User: The target is an ESX-1 secretion-associated protein from Rhodococcus, possibly just one domain of it. How does the starting minibinder sit on it?
Target sequence: MSLYVDHTALEEITATCGAASRTVGEVGETVPLSVDAGDATALVLGIAALLLENGGELVAALAKTSVVVAEINTAYRNGDHDLASDLTRAWTE
Starting binder: QMKAMKKLLENQKKDLEALKKIGGYGDDDYDDDYDDYGDDDDDFEELVEAHERFWDKAREEVEEVFEKMNDVLKKLQEEAEEREEERKKRKKKG

Model: Two binder helices lie along a largely helical, hydrophobic surface. The first runs from Met5, near target Leu58 and Leu62, to Leu19 and Ile22, near target Val44. The long third helix sets Phe54 among target Val24, Val27 and Val31, then continues past target Trp91 toward Tyr76. All structures and outcomes here are computed by modelling, not measured.

User: What happens if the binder takes leucine 47 to tryptophan, lysine 57 to arginine and glutamate 82 to asparagine?

Model: That mutant is predicted to be very harmful. Leu47 rests on target Pro32 and Val35, and Lys57 on target Thr23 and Val27. Tryptophan may be too bulky, but the mutant has no reliable placement, so the cause is uncertain.

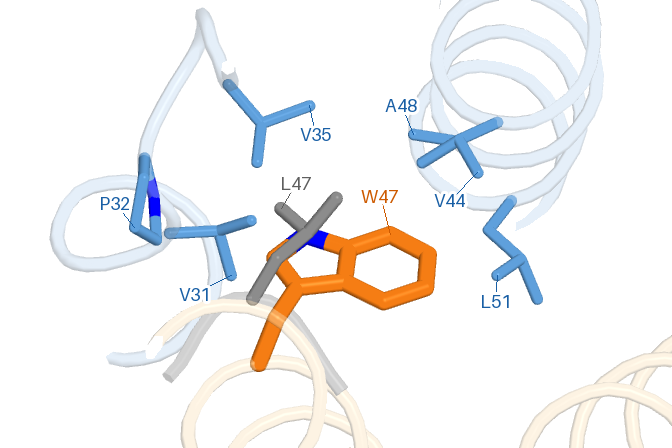
Leucine 47 to tryptophan, overlaid on the earlier pose near target Pro32 and Val35, with the old side chain gray, the new orange and target residues blue. Dashes in these pictures mark polar contacts in a single prediction; the description keeps to bonds found in a majority of the models.

User: Leucine 19 to valine with alanine 80 to aspartate?

Model: It comes out behind in the prediction, again without a dependable pose. Valine may fall short of target Val44 and Ile47, which Leu19 covers, while aspartate adds charge where Ala80 meets target Thr88 and Arg89.

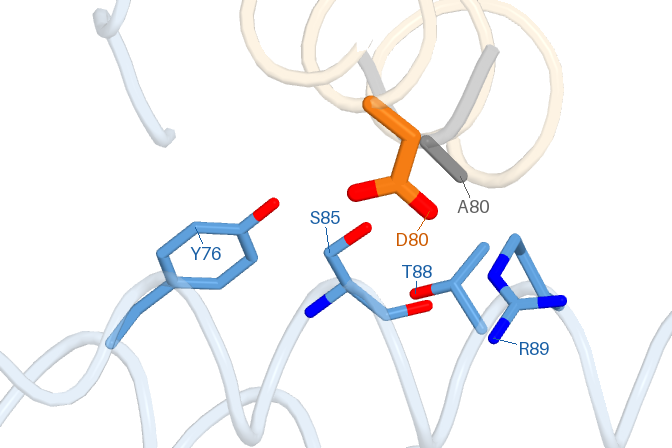
Alanine 80 to aspartate, overlaid on the earlier pose near target Thr88 and Arg89.

User: Leucine 16 to isoleucine, leucine 19 to valine, alanine 58 to leucine and glutamate 78 to valine?

Model: The prediction puts this far behind, with its placement unresolved. Besides shortening Leu19, it enlarges Ala58, which sits against target Val24, so crowding is plausible. The other two positions have little contact to lose.

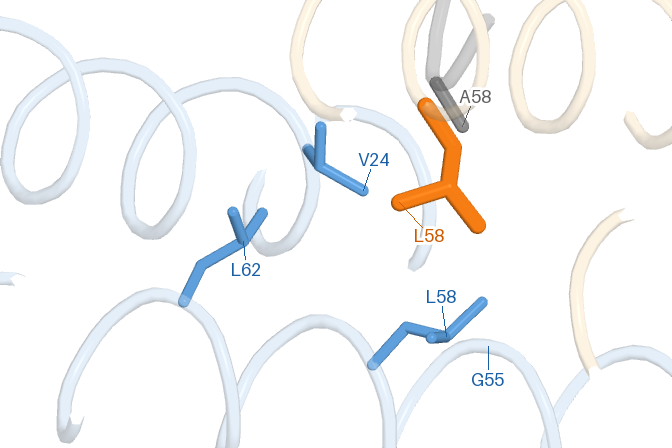
Alanine 58 to leucine, near target Val24 and Leu58.

User: Leucine 47 to phenylalanine, histidine 51 to glutamate, glutamate 82 to aspartate and arginine 83 to serine?

Model: Together they are predicted to be harmless, with no gain. Phe47 extends to target Leu33, Val44 and Ala48. Glu51 keeps target Val31 but loses Ala48, Leu51 and Leu52, and Ser83 gives up the salt bridge to target Asp82. Gains and losses may cancel.

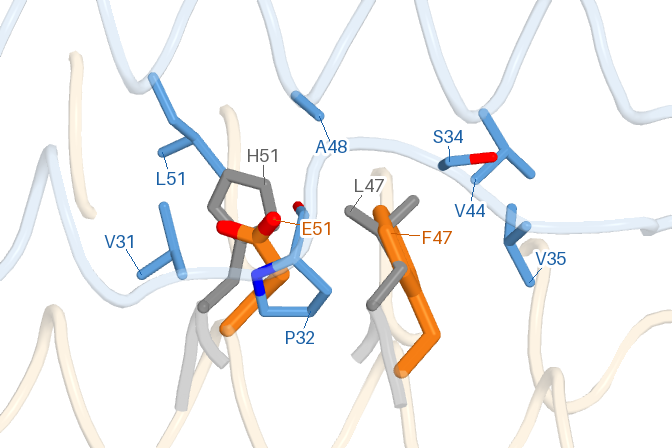
Leucine 47 to phenylalanine and histidine 51 to glutamate, near target Val31, Val35 and Ala48.

User: Glutamine 1 to methionine and glutamine 12 to methionine?

Model: The pair is predicted to be helpful, and this mutant replaces the start as the current lead. Met1 keeps target Trp91 and adds Ala61, while Met12 spreads from target Leu51 to Asn54 and Gly55. Flexible, nonpolar chains probably suit these patches better than amides, though the credit cannot be divided.

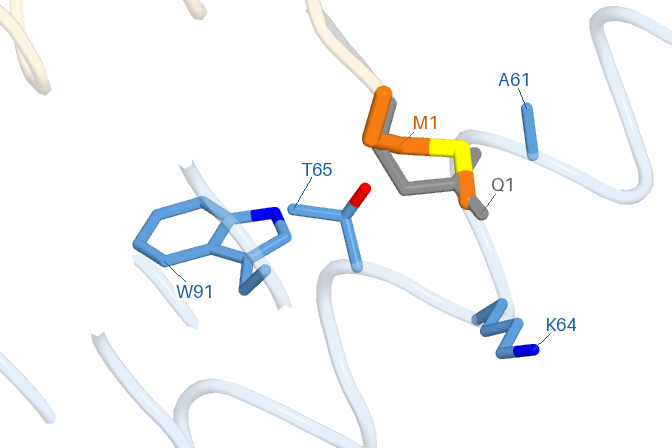
Glutamine 1 to methionine, near target Ala61 and Trp91.

User: Leucine 8 to aspartate, phenylalanine 44 to tryptophan and valine 65 to histidine?

Model: This falls far behind the current lead in the prediction. Asp8 abandons leucine's packing on target Asn54, Glu57 and Leu58 and puts a negative charge near that glutamate, a likely source of repulsion. Trp44 still meets target Val44, and His65 gains a hydrogen bond to target Thr16.

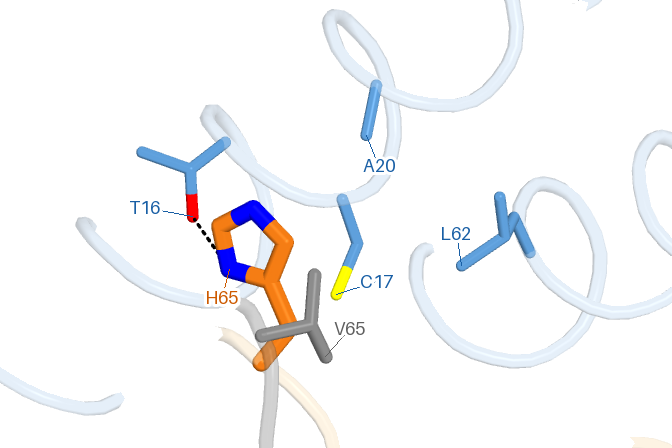
Valine 65 to histidine, near target Thr16 and Cys17.

User: How about methionine 5 to phenylalanine, isoleucine 22 to tyrosine and valine 65 to leucine?

Model: The prediction is level with the current lead. Phe5 trades target Leu58 for Thr65 and Trp91, Tyr22 trades target Val44 for Ile47, and Leu65 trades target Thr16 for Trp91. The larger side chains seem merely to redistribute the packing.

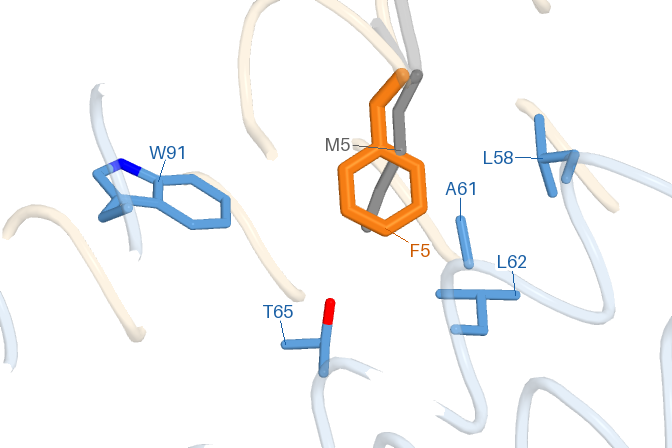
Methionine 5 to phenylalanine, near target Leu62, Thr65 and Trp91.

User: Asparagine 11 to glutamine and glutamate 79 to proline?

Model: These swaps are predicted to be harmless, though no better. Gln11 loosens from target Asn54 and Pro79 leaves target Leu3, suggesting neither old contact matters much, even with proline's tendency to disturb helices.

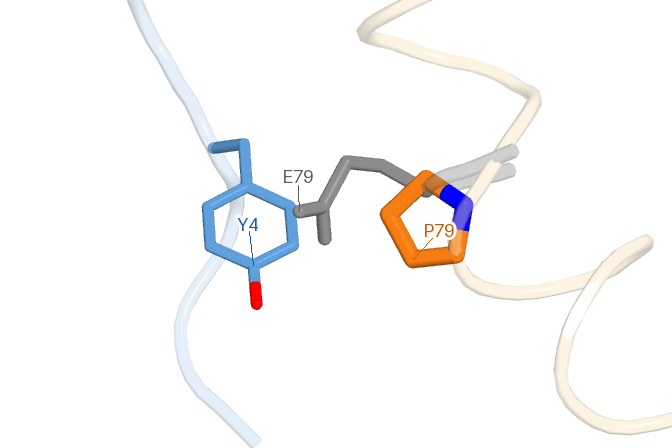
Glutamate 79 to proline near target Tyr4, with the old binder overlaid on the new pose.

User: Leucine 47 to valine and phenylalanine 54 to lysine?

Model: This mutant is predicted to be harmful. Phe54 fills a hollow lined by target Val24, Val27, Gly28, Val31, Leu51, Leu52 and Gly55, of which lysine retains only Val27. A charged chain probably suits that greasy site poorly. Val47 also shifts from target Val35 to Pro32.

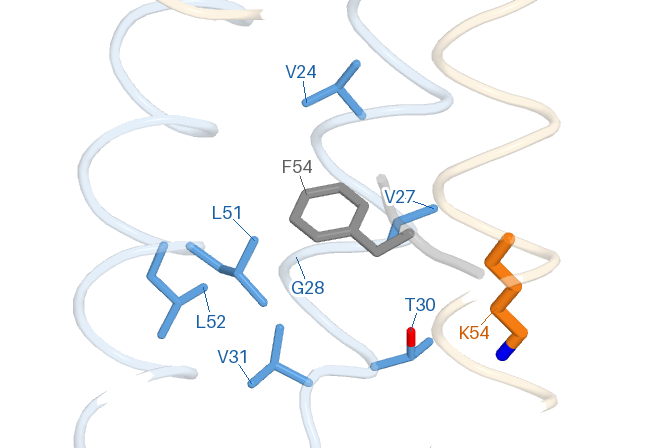
Phenylalanine 54 to lysine, near target Val24, Val27 and Leu52.

User: And methionine 12 to phenylalanine with phenylalanine 54 to tyrosine?

Model: It comes out behind in the prediction. Phe12 holds target Leu51 but loses Asn54 and Gly55, while Tyr54 loses target Leu51 and Leu52. Either a rigid ring at 12 or a hydroxyl in the hollow could be responsible.

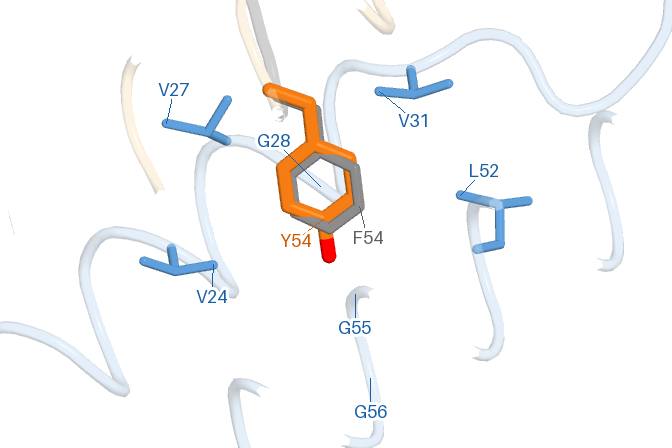
Phenylalanine 54 to tyrosine, near target Val24, Val31 and Leu52.

User: Glutamate 79 to tyrosine, alanine 80 to serine and arginine 90 to tyrosine?

Model: This mutant comes out ahead in the prediction and becomes the current lead. Where glutamate meets only target Leu3, Tyr79 also reaches Tyr4, Val5, Tyr76 and His81. Ser80 and Tyr90 make no lasting contact, so that broad aromatic packing is the likeliest explanation, though it is not isolated.

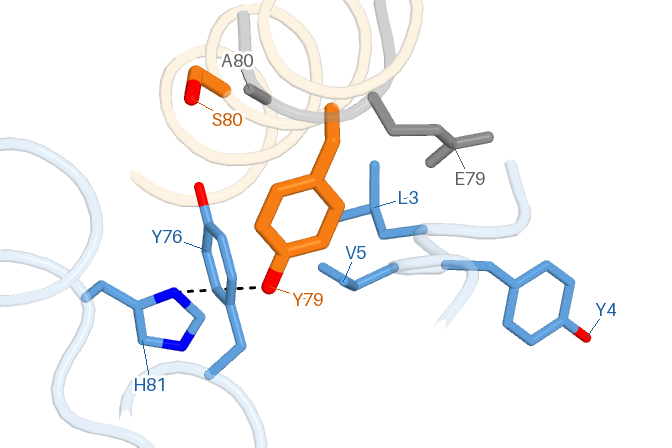
Glutamate 79 to tyrosine and alanine 80 to serine near target Leu3, Tyr76 and His81, with the old binder overlaid on the new pose.

User: Methionine 2 to asparagine, leucine 16 to glutamine, alanine 50 to phenylalanine and glutamate 86 to tyrosine?

Model: The set is predicted to be very harmful. Asn2 loses methionine's packing on target Trp91 and Thr92 and the backbone hydrogen bond to Trp91, and binder Met1 loses contacts too. Phe50 touches more than alanine does, including target Leu51 and Leu52, but may be wedging into an occupied space.

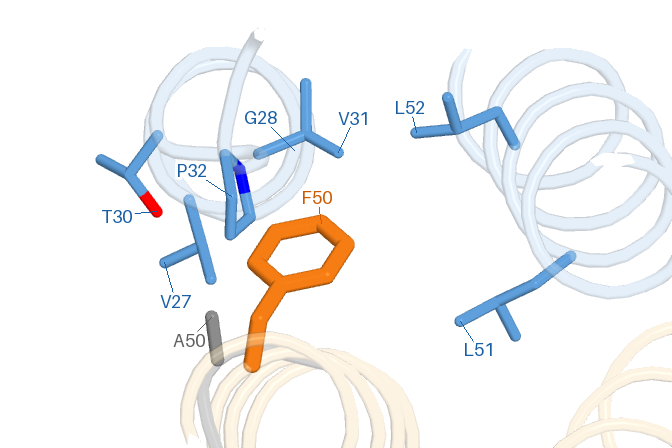
Alanine 50 to phenylalanine, near target Val31, Pro32 and Leu52.

User: Glutamate 61 to aspartate and glutamate 86 to aspartate?

Model: The predicted effect is neutral. Asp61 stays on target Ala20 and Val24 and forms a hydrogen bond to Thr23, so a shorter acid appears sufficient. Position 86 stays off the target.

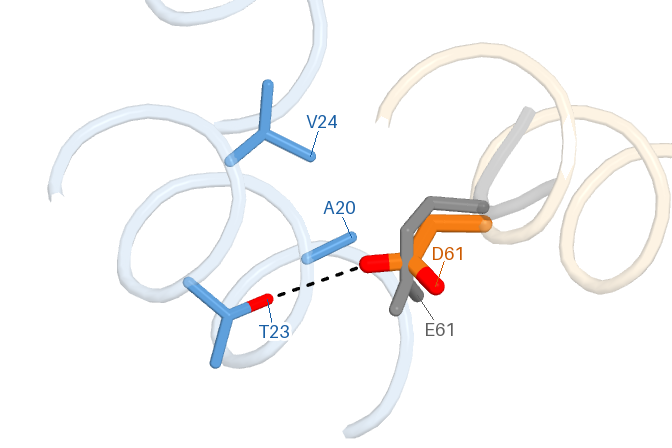
Glutamate 61 to aspartate, near target Ala20, Thr23 and Val24.

User: Leucine 47 to alanine, methionine 69 to proline, valine 72 to alanine and leucine 76 to glycine?

Model: The prediction leaves this far behind. Ala47 only grazes target Val35, Ala72 loses target Leu10 and Ile13, and Gly76 loses target Val5, Tyr76 and Trp91. Pro69 still touches target Trp91, but proline and glycine may also destabilize the helix.

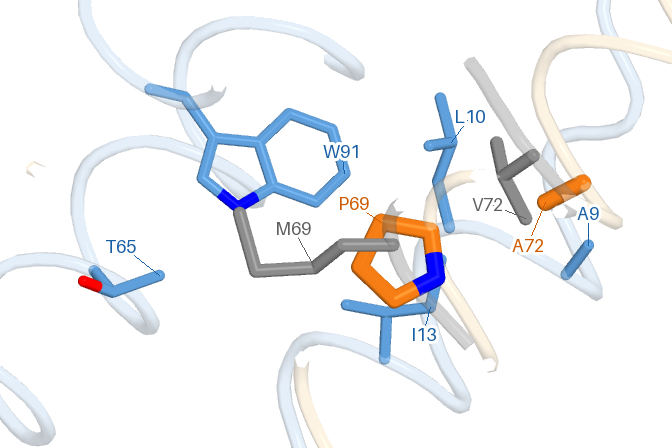
Methionine 69 to proline and valine 72 to alanine, near target Leu10, Ile13 and Trp91.

User: Leucine 9 to valine, leucine 19 to glycine and phenylalanine 44 to tryptophan?

Model: These are predicted to be harmful. Gly19 loses target Val44 and scarcely reaches Ile47, consistent with the earlier setbacks that shorten Leu19. Val9 settles against target Leu58, while Trp44 finds no partner beyond target Val44.

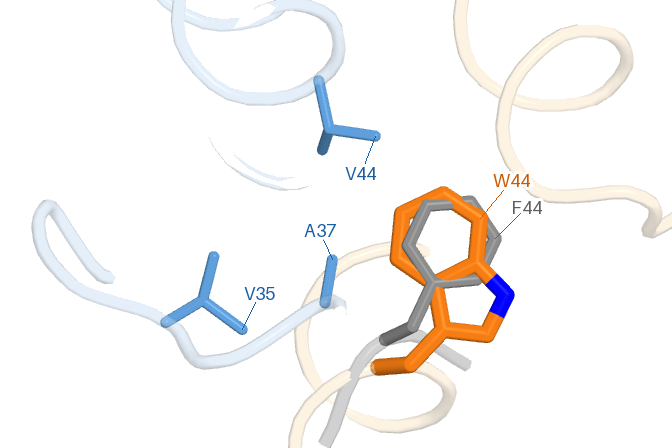
Phenylalanine 44 to tryptophan, near target Val35, Ala37 and Val44.

User: Leucine 73 to alanine and leucine 76 to alanine?

Model: This mutant trails the current lead in the prediction. Ala73 still touches target Trp91, but Ala76 loses target Val5, Tyr76 and Trp91. Since alanine favors helices, missing hydrophobic bulk is a likelier cause than a damaged backbone.

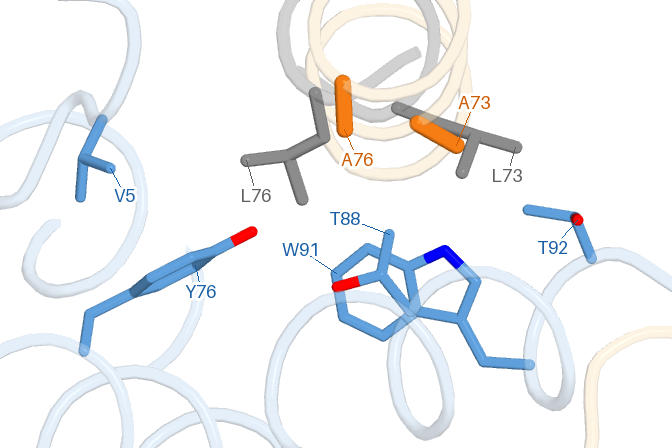
Leucine 73 to alanine and leucine 76 to alanine, near target Val5, Tyr76 and Trp91.

User: Methionine 2 to tyrosine and phenylalanine 54 to glutamine?

Model: The pair is predicted to be strongly harmful. Gln54 forms a hydrogen bond to target Thr30 but packs only against Val27, vacating most of the hollow. Tyr2 keeps the backbone bond to target Trp91 yet loses the packing on Trp91 and Thr92. Both swaps plausibly contribute.

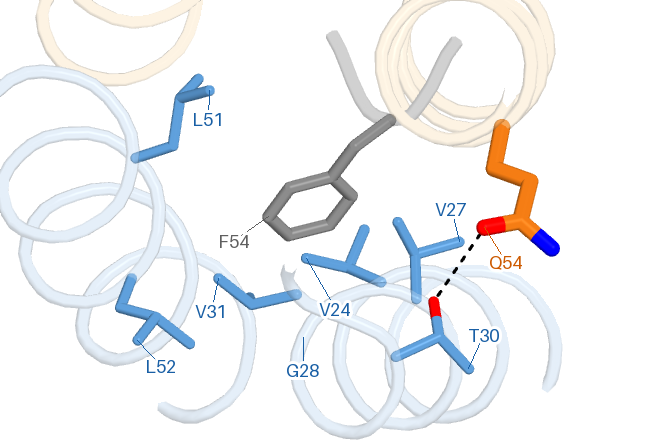
Phenylalanine 54 to glutamine, near target Val27, Thr30 and Leu52.

User: Leucine 16 to valine, histidine 51 to tyrosine, tyrosine 79 to threonine and glutamate 86 to leucine?

Model: Overall they are predicted to be harmless, with no advantage. Tyr51 adds target Leu52 and Pro32, including a hydrogen bond to the proline's backbone, while Thr79 retains only target Leu3. One may offset the other, as Val16 and Leu86 have little or no contact.

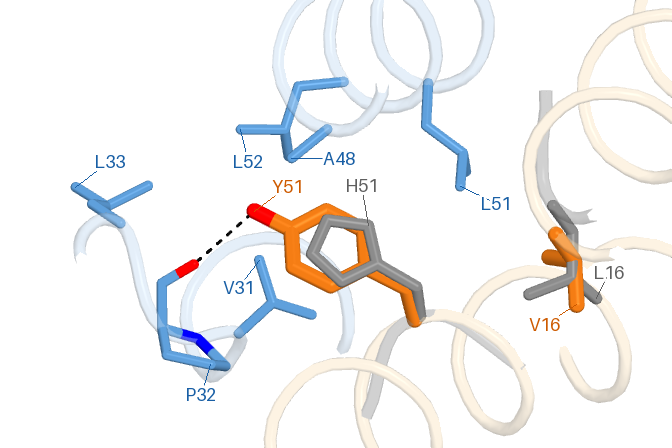
Histidine 51 to tyrosine and leucine 16 to valine, near target Pro32, Leu51 and Leu52.

User: Leucine 47 to phenylalanine, arginine 53 to aspartate, methionine 69 to serine and serine 80 to arginine?

Model: This comes out ahead in the prediction and takes over as the current lead. Phe47 keeps target Val35 and Val44 and adds Pro32, Ser34 and Ala48. Asp53 loses a hydrogen bond to target Thr30, Ser69 keeps target Trp91 but not Thr65, and Arg80 only brushes the surface. Fuller packing at 47 is a plausible reason, though no mutant tests it alone.

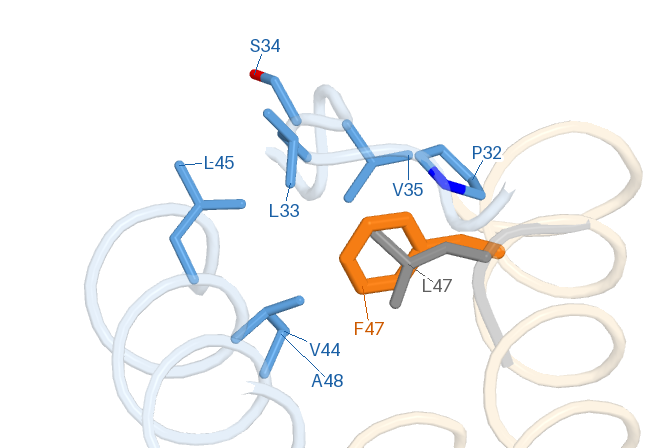
Leucine 47 to phenylalanine, near target Pro32, Val35, Val44 and Ala48.

User: Which design is best overall?

Model: That last mutant, which is far ahead of the start in the prediction and has a confidently modelled interface. It carries Met1, Met12, Phe47, Asp53, Ser69, Tyr79, Arg80 and Tyr90.
Final binder: MMKAMKKLLENMKKDLEALKKIGGYGDDDYDDDYDDYGDDDDDFEEFVEAHEDFWDKAREEVEEVFEKSNDVLKKLQEYREEREEERKKYKKKG

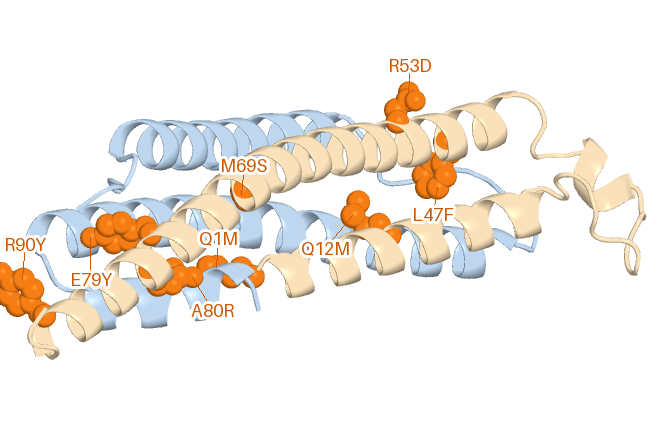
The final complex, with the target pale blue, the binder pale orange and side chains that differ from the start as orange spheres.

User: So what does this target want from a binder?

Model: The predictions favor hydrophobic side chains of the right size along both helices, although every mutant combines swaps, so single positions are inferences. On the long helix, they favor Phe54 in the hollow around target Val24 and Leu52, Phe47 by target Val35, a small residue at 58, Val72 and Leu76 by target Ile13 and Tyr76, and probably Tyr79 by target Leu3. At the binder's other end, they favor methionines at 1 and 2 by target Trp91, Met12 by target Leu51, and leucines at 8 and 19.

Binder positions 51, 61 and 69 look more forgiving. The predictions argue against polar groups at 54, an acid at 8 facing target Glu57, shrinking 19 or 76, and probably bulky residues at 50 or 58.